# Mutating a minibinder against oxidized purine nucleoside triphosphate hydrolase

The chosen site on oxidized purine nucleoside triphosphate hydrolase mixes nonpolar side chains, exposed backbone and charges of both signs. A binder must cover the nonpolar surface without stranding polar groups that would otherwise bond to water. All structures and binding outcomes here are computed, not measured.

Target sequence: MNNPTSLADIDWDNWQPTTHATLLFVIQDGKILLIRKKRGLGMGKINGPGGKLDPGETLEQCASRELQEELLITPGALTYHGDNLFQFVDGLAMHVHIYTTNEYTGTPTETDEAEPLWFDLDKIPYEEMWEDDYLWIPMMLEGKDFTGRFLFDNSKMLDYALEEKVRKDHMRKENL

Starting binder, 64 residues in three helices: SEEELKELFRLTLERLIIFIEESGDHEEDEEKAAELARRLKEGYKNGDREILEEVQQFLAQFLI

Predicted complex (target, then binder):
């Protein structure tokens, strides 16, 4: 149970995260704002801006606060794209919620936590990112909703499943 | 199983060591991680599973 080698070893029906987190990608003019992490696990990797939910926060409040803290900018309206469930072999379990925005105020500024980096959407440096990112980021960029389930051993992805979700909030009557 | 629990302790300790090596200029984080590593080694000897959860909570702060 506690040393999974594949997704089948995990009881996803009763899965409980150690923590909840958000990622918030600013996408403007054919470019995406990423960060080089300057602290913690994955320091030196490129990632989306984000972090752990604080007590009492909504997911959108968390996403906005983390962008403000890491890069000193304030996002406009957020769009939700889905979630990723990360299980690590050492027991860490993180539920990450994915947002984008196309508007912000301020100037992206390097902080102790992050260096801001702009990339063209067709030049995202997946080789410098966590191994799962190349699987779901393209779906996000296409405007698709998704749920991903991932098993990691440190920086190594051992197994995954990724599914597109139908947006219940955006389903419409086509024939009124 | 007892073997699965021992392996979980080992993997968790390995993660803490990696964290310490990668913490850079954040000396306070390193000191907390080193304290947790010492407690984790003691918990391994005593079968104390609660320290595993405490280490997981600590590491989760820095994962994303």
């Amino acid at each position: 149970m506690n040393n999974p080698t594949s997704l089948a070893d995990i009881d996803w029906d009763n899965w409980q995260p150690t923590t909840h987190a958000t990622l918030l990608f600013v996408i403007q003019d054919g470019k995406i704002l990423l960060i080089r992490k300057k602290r913690g696990l994955g320091m030196g990797k490129i990632n989306g801006p984000g972090g752990k939910l604080d007590p009492g926060e909504t997911l959108e409040q968390c996403a906005s606060r983390e962008l403000q803290e890491e890069l000193l900018i304030t996002p406009g309206a957020l769009t939700y794209h889905g979630d990723n469930l990360f299980q690590f072999v050492d027991g860490l379990a993180m539920h990450v919620h994915i947002y984008t925005t196309n508007e912000y105020t301020g100037t992206p500024t390097e902080t102790d936590e992050a260096e801001p980096l702009w990339f063209d959407l067709d030049k995202i440096p997946y080789e410098e990112m966590w191994e799962d990112d190349y699987l779901w980021i393209p779906m996000m960029l296409e405007g698709k909703d998704f749920t991903g389930r991932f098993l990691f051993d440190n920086s190594k992805m051992l197994d995954y499943a990724l599914e597109e979700k139908v947006r219940k909030d955006h389903m419409r009557k086509e024939n009124l | 199983s007892e073997e699965e629990l021992k392996e979980l302790f080992r993997l968790t300790l390995e993660r803490l060591i990696i964290f310490i090596e990668e913490s850079g200029d954040h000396e306070e984080d390193e000191e907390k991680a080193a304290e947790l590593a010492r407690r984790l080694k003691e918990g391994y000897k005593n079968g104390d599973r609660e320290i595993l959860e405490e280490v997981q909570q600590f590491l989760a702060q820095f994962l994303i």

Every mutation is in the binder. Each design is made from and compared with the parent sequence, the best one up to that point.

## 1. E4L/H26W

With E4L/H26W introduced, predicted affinity rises, and this design becomes the parent sequence. In the loop after helix 1, H26 rested against target R39. The larger W26 keeps that contact, reaches target D112 and hydrogen-bonds to the backbone of target K38. Binder Q57 also gains hydrogen bonds to target T19 and K52. Position 4 only grazes the target's N-terminus, so tryptophan is the likelier contributor, although neither mutation is isolated.

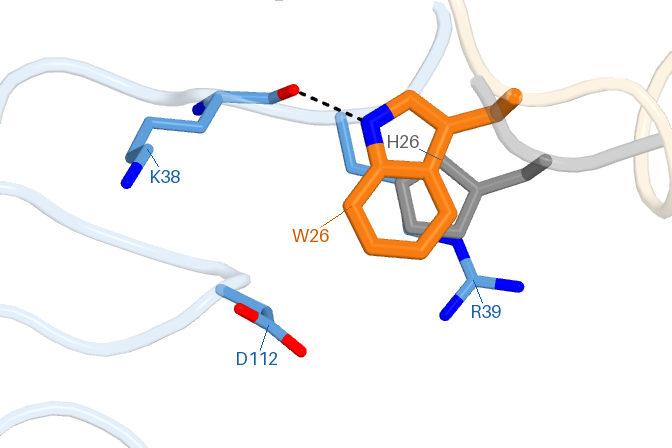
H26W beside target K38, R39 and D112, with the old side chain gray, the new one orange and target residues blue. Throughout, dashed lines are the polar contacts of just the one model drawn; some don't hold up in repeat predictions, and the text doesn't count them.

## 2. R15M/Q56H

If R15M/Q56H is applied, binding is expected to drop sharply, with no reliable complex modelled. R15 in helix 1 lies against target L41 and F88 and forms a salt bridge with target D90, whose backbone bonds to Q56 in helix 3. Methionine could supply packing but no charge, a plausible reason for the loss.

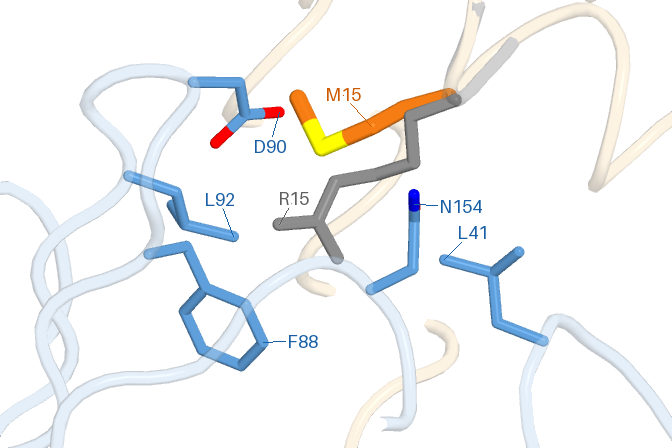
R15M overlaid on the parent pose near target L41, F88, D90 and N154.

## 3. L11I/I64W

Compared with the parent sequence, L11I/I64W shows a large loss of predicted affinity, and its placement is uncertain. The terminal I64 sits among target A21, L23, G50, G51, M94 and V96, where tryptophan may be too bulky. Branching at position 11 could also disturb helix 1 where it meets target V89 and D90.

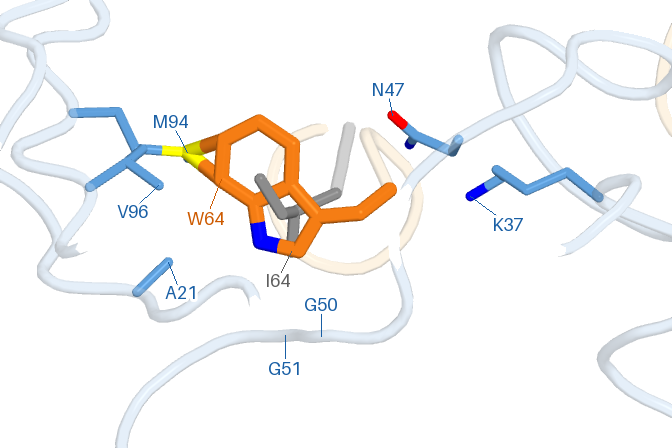
I64W among target A21, K37, G51, M94 and V96.

## 4. I18E/Q57E

Carrying I18E/Q57E, the binder is severely impaired in predicted binding and has no dependable pose. Q57 hydrogen-bonds to target T19, K52 and the T18 backbone. Glutamate might pair with the lysine but gives up the amide's donor group. The other new charge replaces an isoleucine that brushes nonpolar target L41, so either mutation could be responsible.

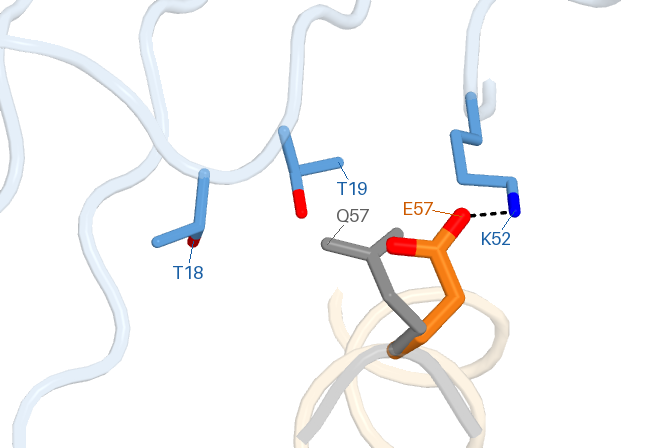
Q57E beside target T18, T19 and K52.

## 5. L59A/L63I

With L59A/L63I introduced, modelled affinity falls steeply and the complex is poorly defined. Both helix 3 leucines touch target L41, and L63 also meets target F88, L92, M94 and W130. Alanine removes nonpolar bulk and isoleucine moves a branch toward the backbone, which together probably spoil the fit.

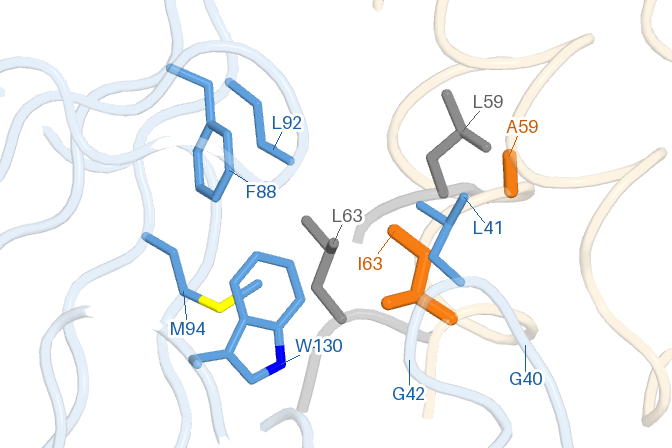
L59A and L63I overlaid on the parent pose near target L41, F88, L92, M94 and W130.

## 6. G24S/L63N

Applying G24S/L63N is predicted to weaken binding greatly, leaving no credible pose. Asparagine would put a polar amide in the hydrophobic patch that L63 covers, a likely penalty. G24 only skims target M43, although replacing a glycine could strain the binder's loop.

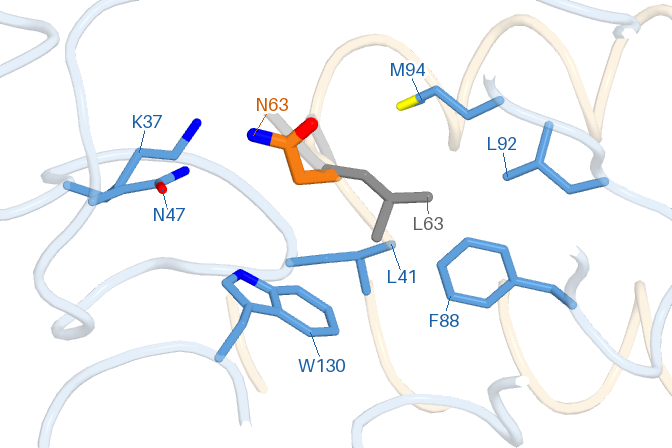
L63N overlaid on the parent pose near target L41, F88, L92, M94 and W130.

## 7. R15Q/Q56H

Relative to the parent sequence, R15Q/Q56H shows a large computed loss of affinity, and no position on the target is well supported. Glutamine can hydrogen-bond but, like methionine, cannot form the salt bridge to target D90. Because design 2 also carries Q56H, these two results cannot separate the positions.

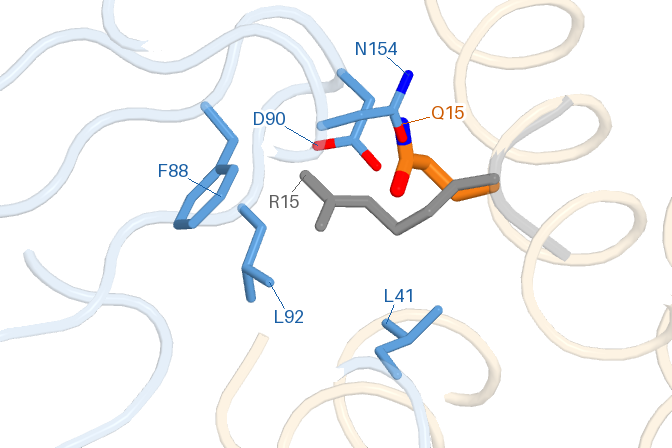
R15Q overlaid on the parent pose near target L41, F88, D90 and N154.

## 8. F19Y

Carrying F19Y, the binder is impaired in predicted binding. Both rings pack from helix 1 against target G40 and L41, but binder L11 loses its contact with target V89, and binder F62 its contact with target R39. The added hydroxyl may shift the binder slightly; the local contacts do not explain the loss.

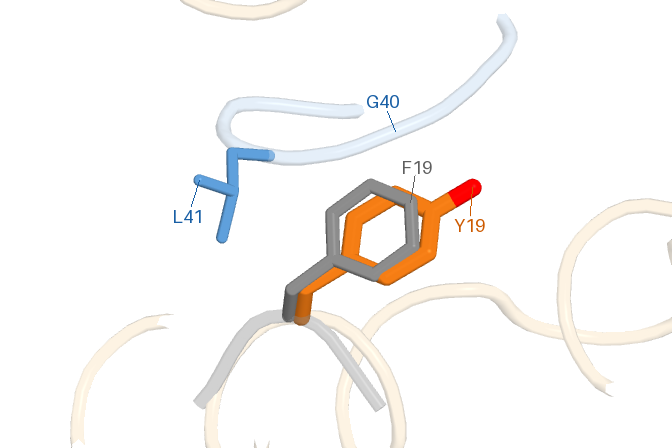
F19Y against target G40 and L41.

## 9. E3R/Q61I

With E3R/Q61I introduced, predicted affinity falls sharply and the binding mode becomes uncertain. E3 only grazes target N2, as Q61 does target K52. A charge reversal or a β-branched residue might unsettle the helices, but such slight contacts offer no clear explanation.

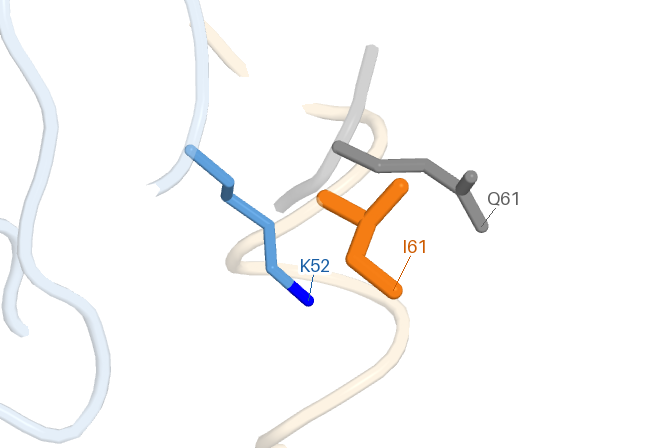
Q61I overlaid on the parent pose near target K52.

## 10. L8V/W26Y

If L8V/W26Y is applied, binding is expected to go down, and the pose is unreliable. Valine is shorter than L8, which rests on target D90. Tyrosine stays aromatic but may not reproduce tryptophan's bond to the backbone of target K38.

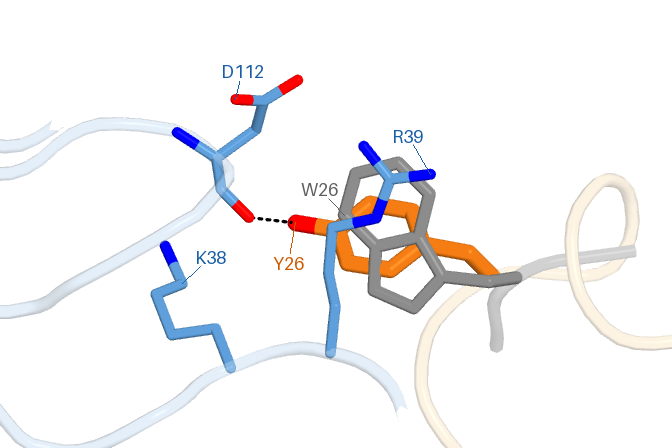
W26Y beside target K38, R39 and D112.

## 11. W26N

Against the parent sequence, W26N shows a loss of predicted affinity. Asparagine makes only glancing contact with target R39, losing both the bond to target K38 and the packing on target D112. A new contact between binder L4 and target M1 does not compensate. This single mutation suggests that the indole's size and NH donor suit this loop.

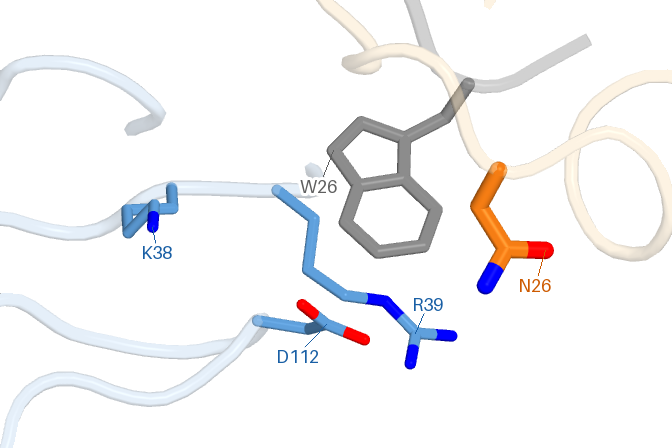
W26N beside target K38, R39 and D112.

## 12. E7K/F19Y

Carrying E7K/F19Y, the binder is computed to bind less well and lacks a settled pose. E7 in helix 1 hydrogen-bonds to target N3, and lysine swaps its acceptor group for a donor. F19Y is already unfavorable alone, so lysine's share is unknown.

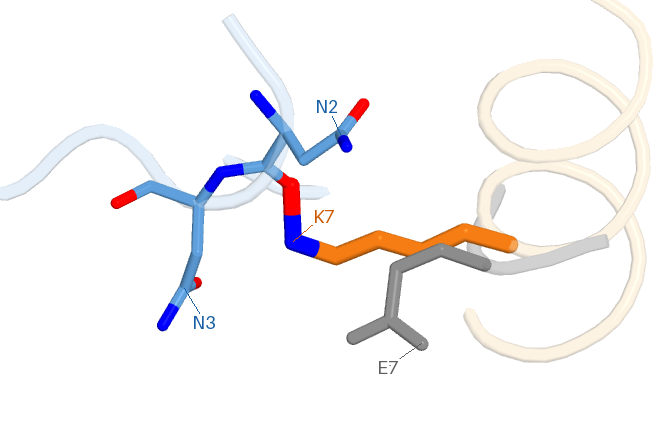
E7K beside target N2 and N3.

## 13. F62D

With F62D introduced, modelled affinity drops steeply and no convincing complex emerges. F62, near the end of helix 3, lies against target R39 and G40. Aspartate could in principle pair with that arginine, but the result suggests that broad nonpolar cover matters more here.

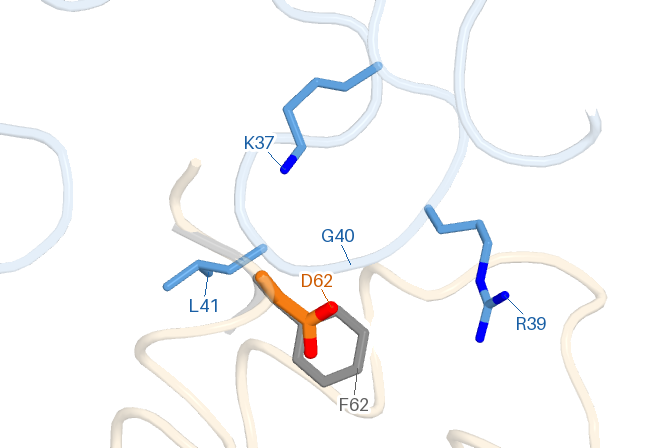
F62D beside target K37, R39, G40 and L41.

## 14. R10H/Q56R

Applying R10H/Q56R is expected to reduce binding greatly, with the pose left in doubt. R10 scarcely reaches target N3, whereas Q56 bonds to the backbone of target D90. Arginine may be too long for that space despite the nearby acid, though R10H could also contribute.

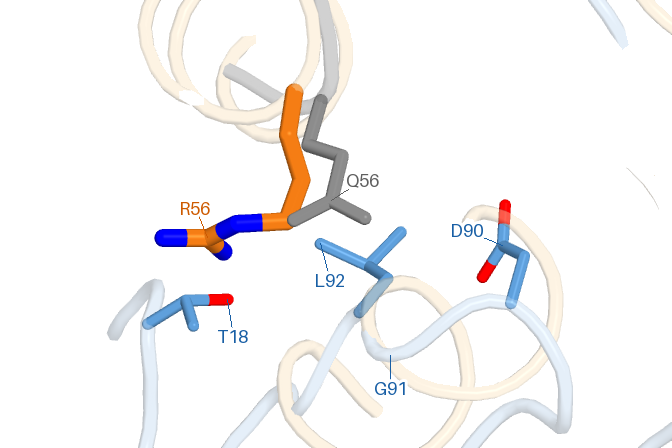
Q56R overlaid on the parent pose near target T18, D90, G91 and L92.

## 15. Q56H

Compared with the parent sequence, Q56H shows a large gain in predicted affinity and is carried forward. Histidine retains the hydrogen bond to the backbone of target D90 and adds packing on target D90, G91 and L92. A compact ring bearing a donor appears to fit this loop well. Binder R15 also gains packing on target D90, while binder A60 leaves target L92. The losses in designs 2 and 7 now point to the removal of R15.

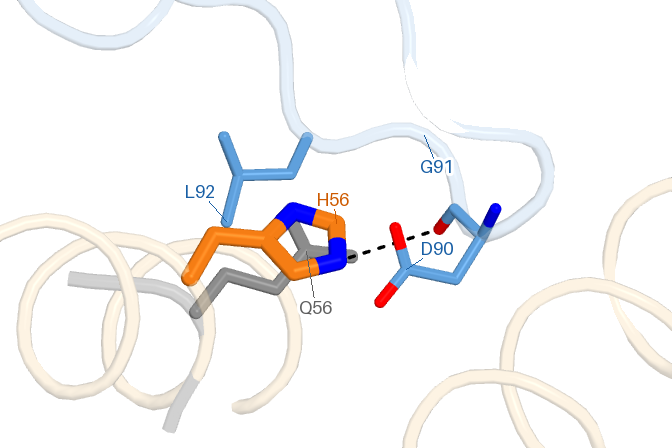
Q56H against target D90, G91 and L92.

## 16. W26N/Q57D

Carrying W26N/Q57D, the binder is greatly impaired in predicted binding and cannot be placed reliably. Asparagine presumably forfeits tryptophan's contacts, as in design 11. Aspartate shortens and charges the side chain that bonds to target T18, T19 and K52, but its own effect cannot be read from this pair.

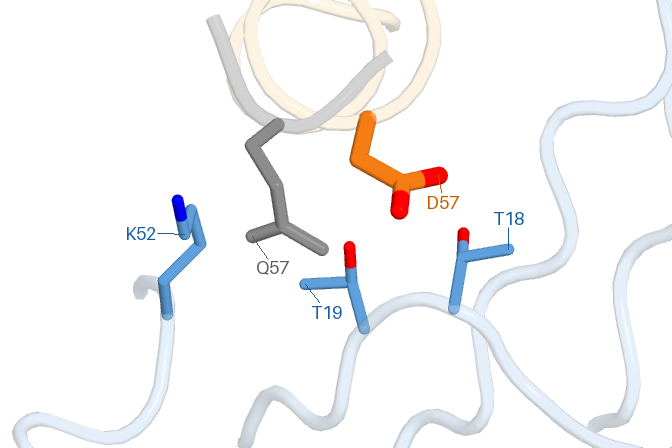
Q57D overlaid on the parent pose near target T18, T19 and K52.

## 17. R15M/L63I

With R15M/L63I introduced, computed affinity falls sharply and the pose is indeterminate. The pair removes the charge facing target D90 and reshapes the side chain covering the patch around target F88 and W130. Both mutations appear in earlier large losses, and either may suffice.

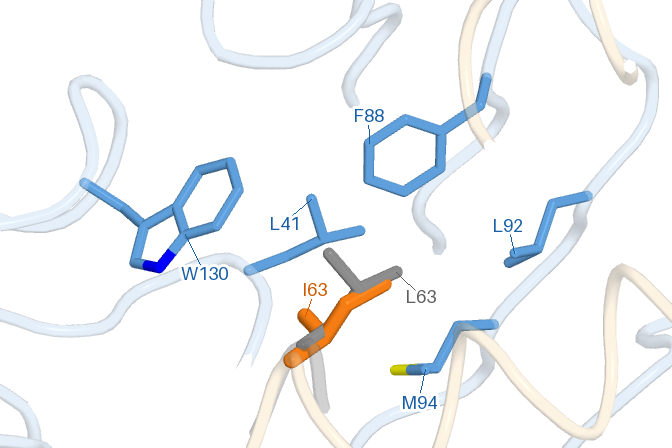
L63I overlaid on the parent pose near target L41, F88, L92, M94 and W130.

## 18. R15M/D25Q

If R15M/D25Q is applied, binding is predicted to go far down, again without a trustworthy complex. The binder's loop residue D25 has no consistent target contact. Loss of R15's salt bridge to target D90 is therefore the simplest explanation.

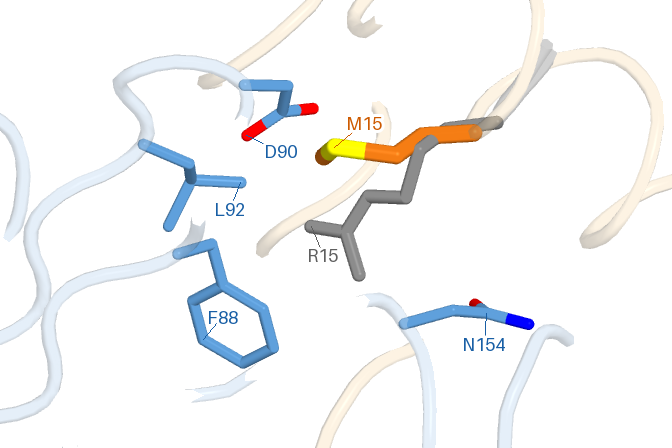
R15M overlaid on the parent pose near target F88, D90, L92 and N154.

## 19. F19L/Q57D

Relative to the parent sequence, F19L/Q57D shows a gain in predicted affinity, and both mutations are kept. L19 preserves the packing on target G40 and L41. D57 loses glutamine's bond to target T18, keeps the one to target T19 and forms a salt bridge with target K52.

Nearby, binder F62 gains packing on target L41 and a backbone hydrogen bond to target G42, and binder H56 reaches target T18. Binder R15, L63 and I64 each give up a packing contact. The new ion pair and the smaller residue at 19 may both help, but neither is isolated. Design 16 shows that aspartate is not favorable in every combination.

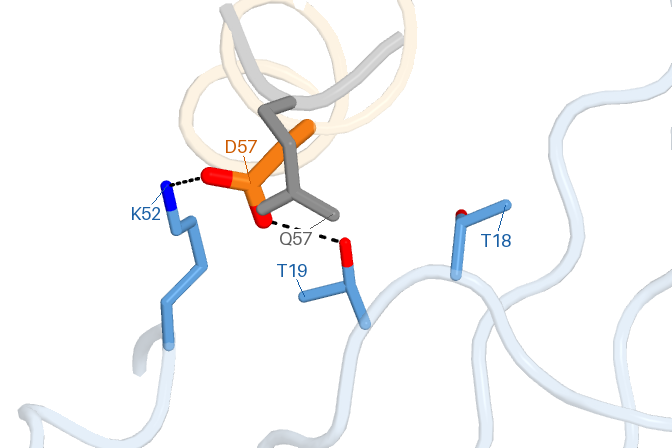
Q57D beside target T18, T19 and K52.

## What the predictions favor

The best design is design 19, which carries E4L/F19L/H26W/Q56H/Q57D. It is predicted to bind far better than the starting binder, and its modelled interface is well defined.

Final sequence: SEELLKELFRLTLERLIILIEESGDWEEDEEKAAELARRLKEGYKNGDREILEEVHDFLAQFLI

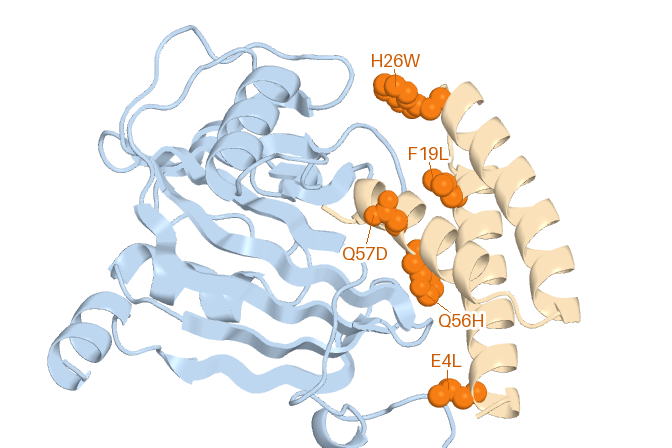
The final complex, with the target pale blue, the binder pale orange and side chains that differ from the start as orange spheres.

The predictions favor a nonpolar binder C-terminus: F62 along target R39 to L41, L63 against target L41, F88, L92 and W130, and I64 near target A21, L23 and V96. Around it, they favor arginine at 15 to pair with target D90, histidine at 56 to cover that loop and bond to its backbone, and tryptophan at 26 to span target K38, R39 and D112. Leucine at 19, on target G40 and L41, and aspartate at 57, facing target K52, are supported as a pair.

They disfavor aspartate at 62, asparagine at 26 and tyrosine at 19, each tested alone. On evidence from paired mutations, they also argue against removing the charge at 15, lengthening 56 to arginine, enlarging 64, or making 63 polar or β-branched.